Designing an antibody against a divergent AAA domain protein

The starting design is an antibody Fv, with a heavy chain (HC) and a light chain (LC), set against the strands and neighbouring loops of a divergent AAA domain protein from Bacillota. All structures and binding outcomes here come from computer prediction, not from measurement. Residues are numbered sequentially along each chain.

Target: MLRFENQNIEFKQEYMSDIQKEVMAFANAQGGTVLIGVRKDGMVMGVENPDEVMLQVENYLKDSLALDIMPFVSIRMIEVEEKQVVEIEVSTWTNRPYYLREKGLKPSGVYIRKGSSSQPMTDEGIYEMIVENSGKSFESS

Starting design: VH: EVQLQQSGAELVKAGASVKLSCPASGLTFTSNDMHWVKQRPEQGLEWIGRISLFLGVTKFDPKFQGKATITADTSSNTAYLQLSSLTSEDTAVYYCARQENRPLLYWGQGTTLTVSS VL: DIQMTQSSSSFSVSLGDRVTITCKATEDIYMKVAWYQQKPGSAPRLLISGASYPATGVPSRFSGSGSGKDYTLSITSLQTEDVATYYCQQTQSDSSTFGGGTKLEIK

Folding the sequences together gives this model.
């Protein structure tokens, strides 16, 4: 089976400190899944200590992202080809925009998924998303 | 538009097996999970399991372990549910449903399975 | 294994009523709840995801709320077409489960 990244799937061979950009980018877009233990070419490698990776991801997302993203994220271990892979699933219904706490609501702090890559948002895009989400949050009941 | 066009009604003898199909159109077949749900006459919904078409991984409710098998054919964009060792308890409507990041957004019309003695 | 309980199997209701349907989980499910409407002879239809987020095309009289183990679906002004059976579903676990359903019947 050939496996490719797309607008809803991101591969990471191992846990890396940039994982929060990928999760944020999905949360600001159409949702998606990050798979830790899968190479860019789609080969399943697994992770050596999945419980430790899951905890690292959880703590880092809580600490680095503004607005609490955890209600919209599911982190679990799955078995793929007899190897353990960490799956981070991001919902399609989030209270966006999410942003890097240390950077703020500006292009350097706000990422969005476009195609198979996560990219900084423009100032205009950030503003439009804030307006859209505020309307939904207060008017939908 | 997304369509899940499930196979027609089945009448099968107790002890046999059956394989129900769920051809899908209007979507990228491998990008999201397909689920199967059971509903006995005048009863509630029971989640059977799912297949991650992208990963080729299945998960089942414990009650269906050993009873149900979920497969897919990416060349025909079709998900399958196989039920073994059929009994009268397996008489039900079986739905396939398409997950869009957890909630089951698109549903097939259901396939009625009747198990006769 | 997370179980979902809908304590009422049916309600007798009148047009224009406010109706509240409840669903209780055996453990915290962190807002990972969906609600479905099912009419006789039809497949279920998604109404609410993420405990409180309506699906596209769902009338504004439908709303969801809750936290922890306790979740509700509300219909603020019951219409004829809302007479159906309603199911909750937890999506927290990889082994998902439905509640037993709550049927609305006109008095």
């Amino acid at each position: 089976m050939l496996r490719f990244e797309n607008q809803n799937i991101e591969f990471k061979q191992e846990y890396m400190s940039d994982i929060q950009k990928e999760v944020m980018a999905f949360a600001n877009a159409q949702g998606g899944t990050v798979l830790i233990g899968v190479r860019k070419d789609g080969m399943v490698m697994g992770v050596e200590n999945p419980d430790e990776v899951m905890l690292q991801v959880e703590n880092y997302l809580k600490d680095s992202l503004a607005l609490d993203i955890m209600p919209f994220v599911s982190i679990r271990m799955i078995e793929v080809e007899e190897k353990q892979v960490v799956e981070i699933e991001v919902s399609t219904w989030t209270n966006r925009p999410y942003y890097l706490r240390e950077k703020g609501l500006k292009p350097s702090g706000v990422y969005i998924r476009k195609g198979s890559s996560s990219q900084p948002m423009t100032d205009e895009g950030i503003y439009e998303m804030i307006v859209e989400n505020s309307g939904k949050s207060f008017e939908s009941s | 538009e997304v369509q899940l066009q499930q196979s027609g009604a089945e009448l099968v003898k107790a002890g046999a097996s059956v394989k129900l199909s769920c051809p899908a159109s209007g979507l990228t077949f491998t990008s999201n999970d397909m689920h199967w749900v059971k509903q006995r006459p005048e009863q509630g919904l029971e989640w059977i399991g799912r297949i991650s078409l992208f990963l080729g991984v299945t998960k089942f409710d414990p009650k269906f372990q050993g009873k149900a098998t979920i497969t897919a054919d990416t060349s025909s964009n079709t998900a399958y549910l196989q039920l073994s060792s059929l009994t009268s308890e397996d008489t039900a409507v079986y739905y396939c449903a398409r997950q869009e990041n957890r909630p089951l957004l698109y549903w097939g019309q259901g396939t009625t399975l009747t198990v006769s003695s | 294994d997370i179980q979902m309980t809908q304590s009422s199997s049916s309600f007798s209701v009148s047009l224009g009523d406010r109706v509240t349907i409840t669903c209780k989980a055996t453990e915290d499910i962190y807002m990972k709840v969906a609600w479905y409407q099912q009419k006789p002879g039809s497949a279920p239809r998604l109404l609410i995801s993420g405990a409180s987020y309506p699906a596209t095309g769902v009338p504004s009289r439908f709303s969801g709320s809750g936290s922890g183990k306790d979740y509700t679906l509300s219909i603020t002004s019951l219409q004829t077409e809302d007479v159906a059976t309603y199911y909750c579903q937890q999506t927290q676990s990889d082994s998902s489960t439905f509640g037993g359903g709550t049927k609305l019947e006109i008095k």

In CDR-H2, HC F54 rests on target R3, I9 and F11, while HC L55 and V57 cover target V80. In CDR-H3, HC Q99 hydrogen-bonds to target E89, with HC N101 and R102 bound nearby. LC K32 reaches the backbone of target V73, and LC Y53 lies against target F72 and W93. This is the first working design, the one that replacements are made on and compared with.

What happens with HC L55S and LC Y30D?

Prediction: The pair underperforms in silico and is dropped. The complex cannot be placed reliably, so the new contacts are unknown. HC L55 covered target V80, whereas LC Y30 had no lasting contact. Losing that nonpolar cover is a plausible cost, though the added charge could also matter.

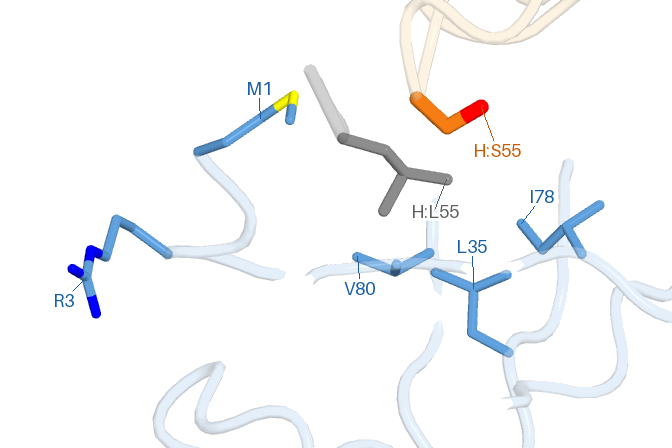
HC L55S near target L35, I78 and V80, with the old side chain gray, the new one orange and target residues blue. The close-ups each come from a single predicted structure, whose polar contacts are dashed; only those that persist from model to model count as bonds in the text.

How does HC N101L fare?

Prediction: This replacement is expected to reduce affinity, and the starting design stays. The asparagine hydrogen-bonded to the backbone of target V90 and lay against S91. Leucine gives no dependable pose. It is similar in size but cannot form that bond, suggesting that this site needs a polar group.

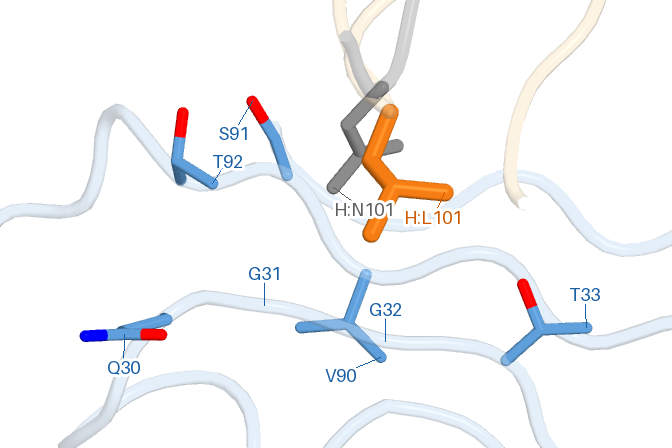
HC N101L near target V90, S91 and T92.

What about HC R102L with P103T, both in CDR-H3?

Prediction: Predicted binding is improved, making this the working design. The arginine had a hydrogen bond to target S74 and a salt bridge to E89, but sat near the positive R76. Leucine instead nestles among target F72, V73, S74, E89 and S91. HC 103 loses a faint contact with target W93, while HC N101 now meets W93 and bonds to the T92 backbone. Nonpolar packing without charge repulsion may outweigh the salt bridge, although the threonine could contribute.

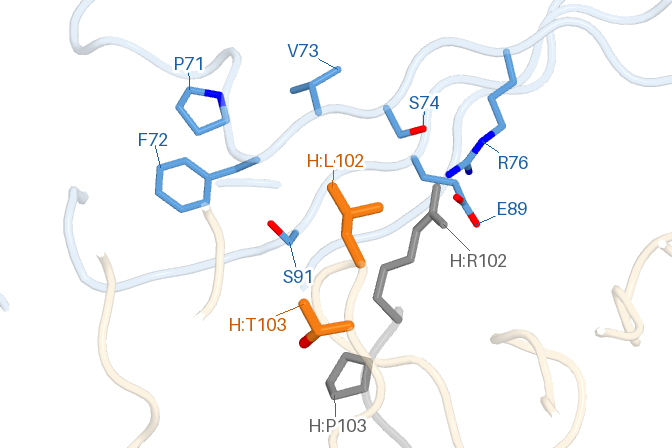
HC R102L and P103T near target F72, S74, R76 and E89.

What follows from HC R50G, F54L, N101L and L102V?

Prediction: Predicted binding is greatly reduced, and the set is discarded. No reliable pose emerges. HC N101L was already unfavorable alone, and the smaller side chains at HC 54 and 102 probably cover less of the target patches around I9 and F72. HC R50 had only grazed target I78.

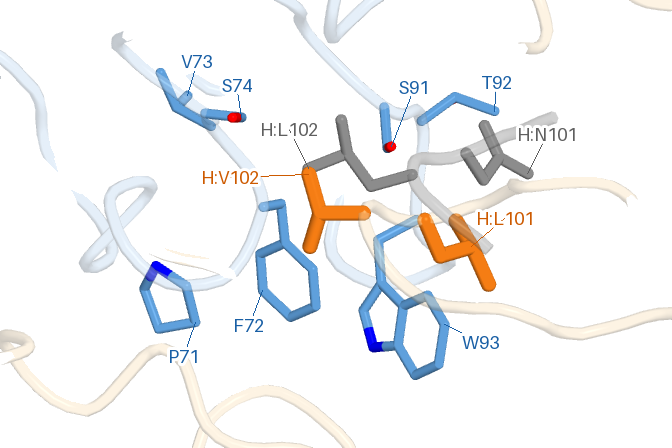
HC L102V and N101L near target F72, S74, S91 and W93.

What does LC D94Q do in CDR-L3?

Prediction: It is predicted to boost binding and joins the working design. Both side chains lie against target R76. Backbone hydrogen bonds appear from LC Q92 to target R76 and from HC L55 to target R3, while LC Y53 loses its bond to target N95. An acid might seem the natural partner for arginine, but the aspartate showed no salt bridge, and neutral glutamine may let the loop settle better.

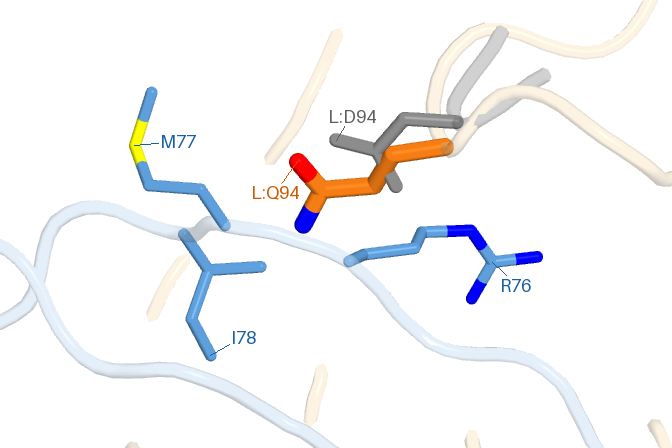
LC D94Q near target R76, M77 and I78.

How do HC R50H and L55I fare with LC K32L and Y53M?

Prediction: Together they are predicted to impair binding severely and are not kept. The pose becomes uncertain. Leucine cannot reproduce the bonds from LC K32 to the backbone of target M70 and V73, and methionine lacks the ring that lay on F72 and W93. Isoleucine also reshapes the side chain covering target L35, I78 and V80. Any of these could contribute.

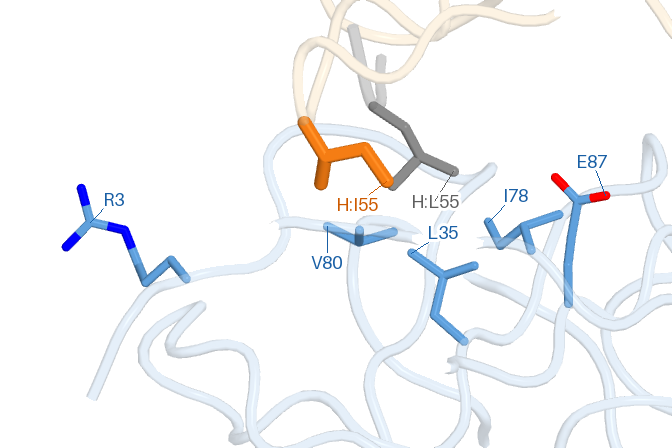
HC L55I near target L35, I78 and V80.

What comes of HC T30N, N32R and F54W with LC Y30Q?

Prediction: This design outperforms in silico and becomes the working design. HC R32 bonds to the backbone of target Q30, where asparagine had no stable contact. HC W54 keeps target I9 and L35, trading R3 and F11 for T33. HC N30 only brushes target I9, and LC 30 still has no settled partner. The new bond and larger ring are likely contributors, but neither is tested alone.

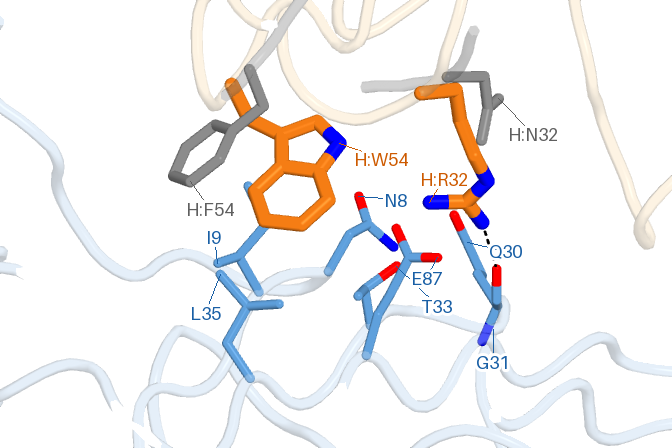
HC F54W and N32R near target I9, Q30, T33 and L35.

What about HC R50K, L53D and G56S with LC P54L?

Prediction: Predicted binding is essentially unchanged, so the working design stands. Lysine keeps a positive charge near target R76, and the other replacements touch the target lightly or not at all. HC S31 gains contact with target I9 while HC L55 loses V80, changes that may offset each other.

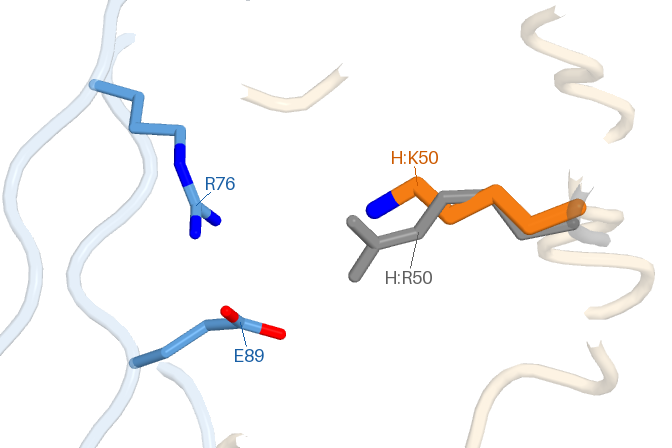
HC R50K near target R76 and E89.

What happens with HC V57S plus LC A55H and T91Y?

Prediction: These are expected to reduce affinity sharply and are set aside. Serine gives up the valine's contact with target V80. LC 55 still skims target W93, and LC 91 keeps its backbone bond to target R76, but neighbouring LC Q92 loses its own. Lost nonpolar packing and a disturbed CDR-L3 could both be responsible.

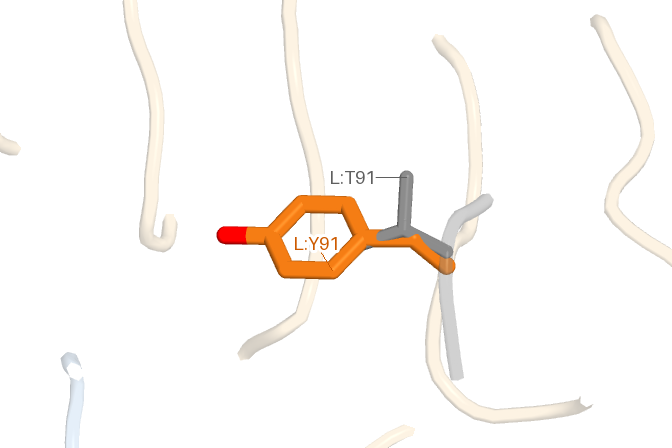
LC T91Y, with no target residue close enough to be drawn.

How do HC R32T, L53G and L55I fare with LC S93L?

Prediction: The design underperforms badly in silico and is abandoned. Its placement is unreliable. Threonine is probably too short to reach target Q30 as arginine did, and isoleucine branches nearer the backbone than the leucine resting on target L35 and V80. HC L53 and LC S93 had little or no contact to lose.

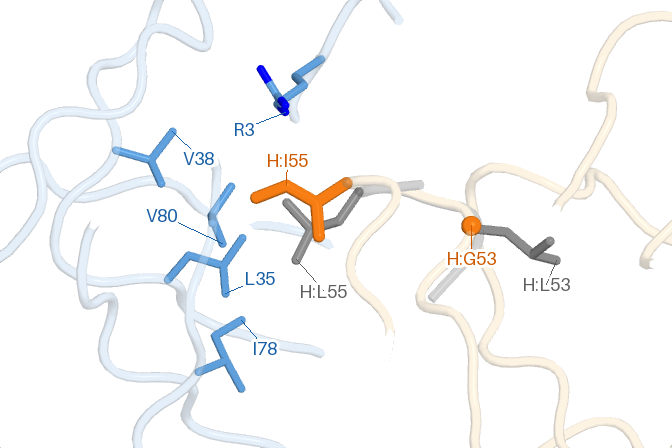
HC L55I and L53G near target R3, L35 and V80.

What if HC R32F, R50Y and N101Y bring in aromatic rings?

Prediction: They are predicted to diminish binding greatly, leaving the working design as it is. HC F32 and Y50 find no lasting partner. HC Y101 lies against target S91 and T92, but the backbone hydrogen bonds to T92 and Q30 are both gone. Added bulk apparently does not make up for them.

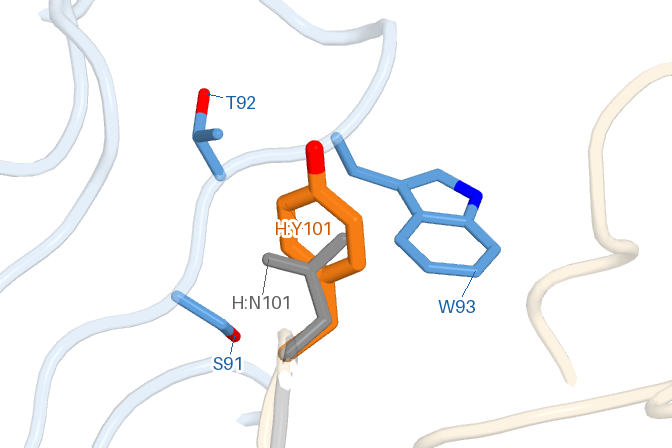
HC N101Y near target S91, T92 and W93.

What does HC R50G do alongside LC Y53W?

Prediction: Predicted binding is reduced, and neither is retained. Glycine removes the positive charge near target R76. Tryptophan keeps target F72 and W93, leaves P71 and reaches N95 and F138, while HC L55 loses target L35. Less repulsion and a broader ring look helpful, so these contacts explain the result poorly.

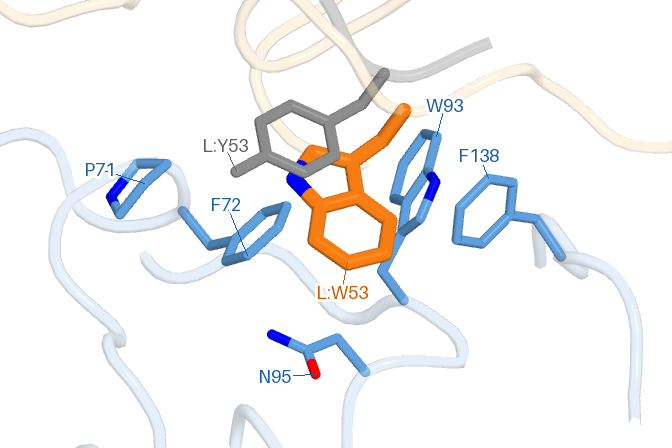
LC Y53W near target P71, F72, W93, N95 and F138.

What about HC T28S and L53P with LC P54L?

Prediction: The combination is predicted to improve binding and is carried forward. HC 28 loses a faint contact with target Q7, HC P53 grazes target M1, and LC 54 still skims target W93. Such marginal contacts do not explain the gain. Proline might steady CDR-H2 beside HC W54 and L55.

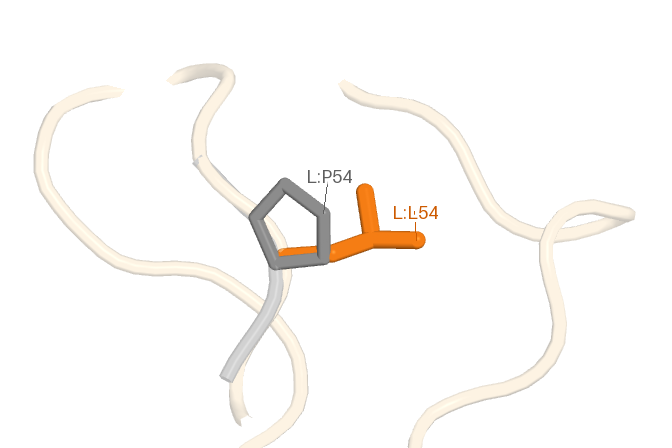
LC P54L, with no target residue close enough to be drawn.

How do HC F29P, G56F and V57S fare?

Prediction: They are expected to reduce affinity and are left out. HC F56 leans on target M1, which glycine hardly reached, but HC S57 gives up target V80 and only brushes E79. HC 29 has no steady contact either way. The possibly mobile chain end may be a poor substitute for V80.

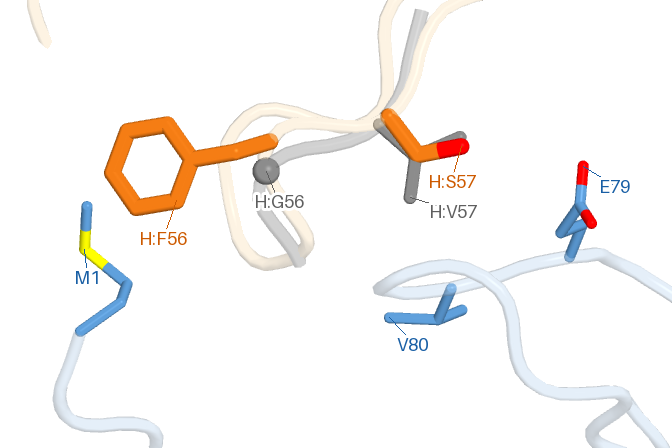
HC V57S and G56F near target M1, E79 and V80.

What if HC G56F and V57S come with HC D33N instead?

Prediction: This design also underperforms in silico and is not adopted. HC F56 meets target M1 and R3, and HC N33 lightly touches target E89. However, HC 57 again leaves target V80, and HC W54 loses target T33 and L35. CDR-H2 seems to trade its packing on the strands for a more peripheral contact.

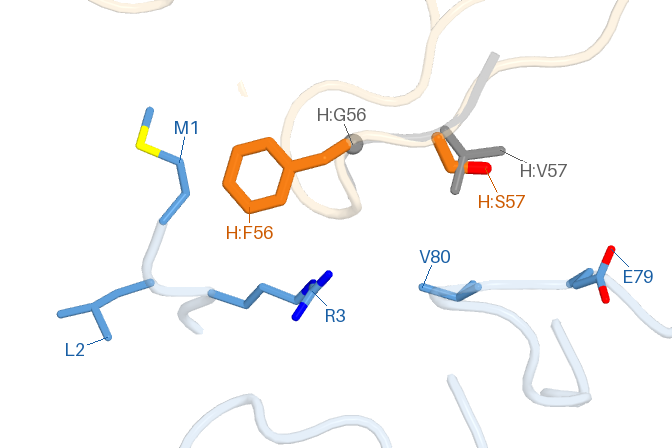
HC G56F and V57S near target M1, R3, E79 and V80.

The best design overall carries HC T28S, T30N, N32R, L53P, F54W, R102L and P103T, with LC Y30Q, P54L and D94Q. It far outperforms the start in silico, and its interface is modelled with confidence.

Final design: VH: EVQLQQSGAELVKAGASVKLSCPASGLSFNSRDMHWVKQRPEQGLEWIGRISPWLGVTKFDPKFQGKATITADTSSNTAYLQLSSLTSEDTAVYYCARQENLTLLYWGQGTTLTVSS VL: DIQMTQSSSSFSVSLGDRVTITCKATEDIQMKVAWYQQKPGSAPRLLISGASYLATGVPSRFSGSGSGKDYTLSITSLQTEDVATYYCQQTQSQSSTFGGGTKLEIK

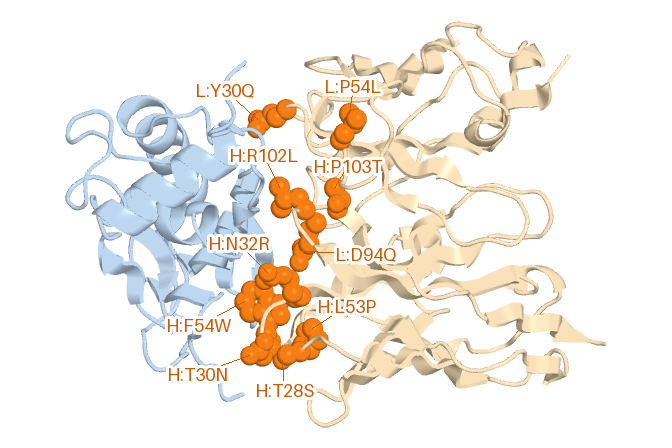
The final complex, with the target pale blue, the binder pale orange and side chains that differ from the start as orange spheres.

The predictions favor nonpolar cover on the target's strands: HC W54 on I9, T33 and L35, HC L55 and V57 on V80, and HC L102 between F72 and S91. LC Y53 adds a ring against target P71 and F72. They also favor polar side chains that reach exposed target backbone, with HC R32 at Q30, HC N101 at T92, and LC K32 at M70 and V73. HC Q99 bonds to target E89, while the CDR-L3 backbone holds target R76, with neutral glutamine preferred to aspartate at LC 94.

The clearest thing to avoid is leucine in place of the polar HC N101. Designs that put serine at HC 55 or 57, isoleucine at HC 55, or an uncharged residue at HC 32 or 50 in place of arginine also fare worse in prediction, though always alongside other replacements.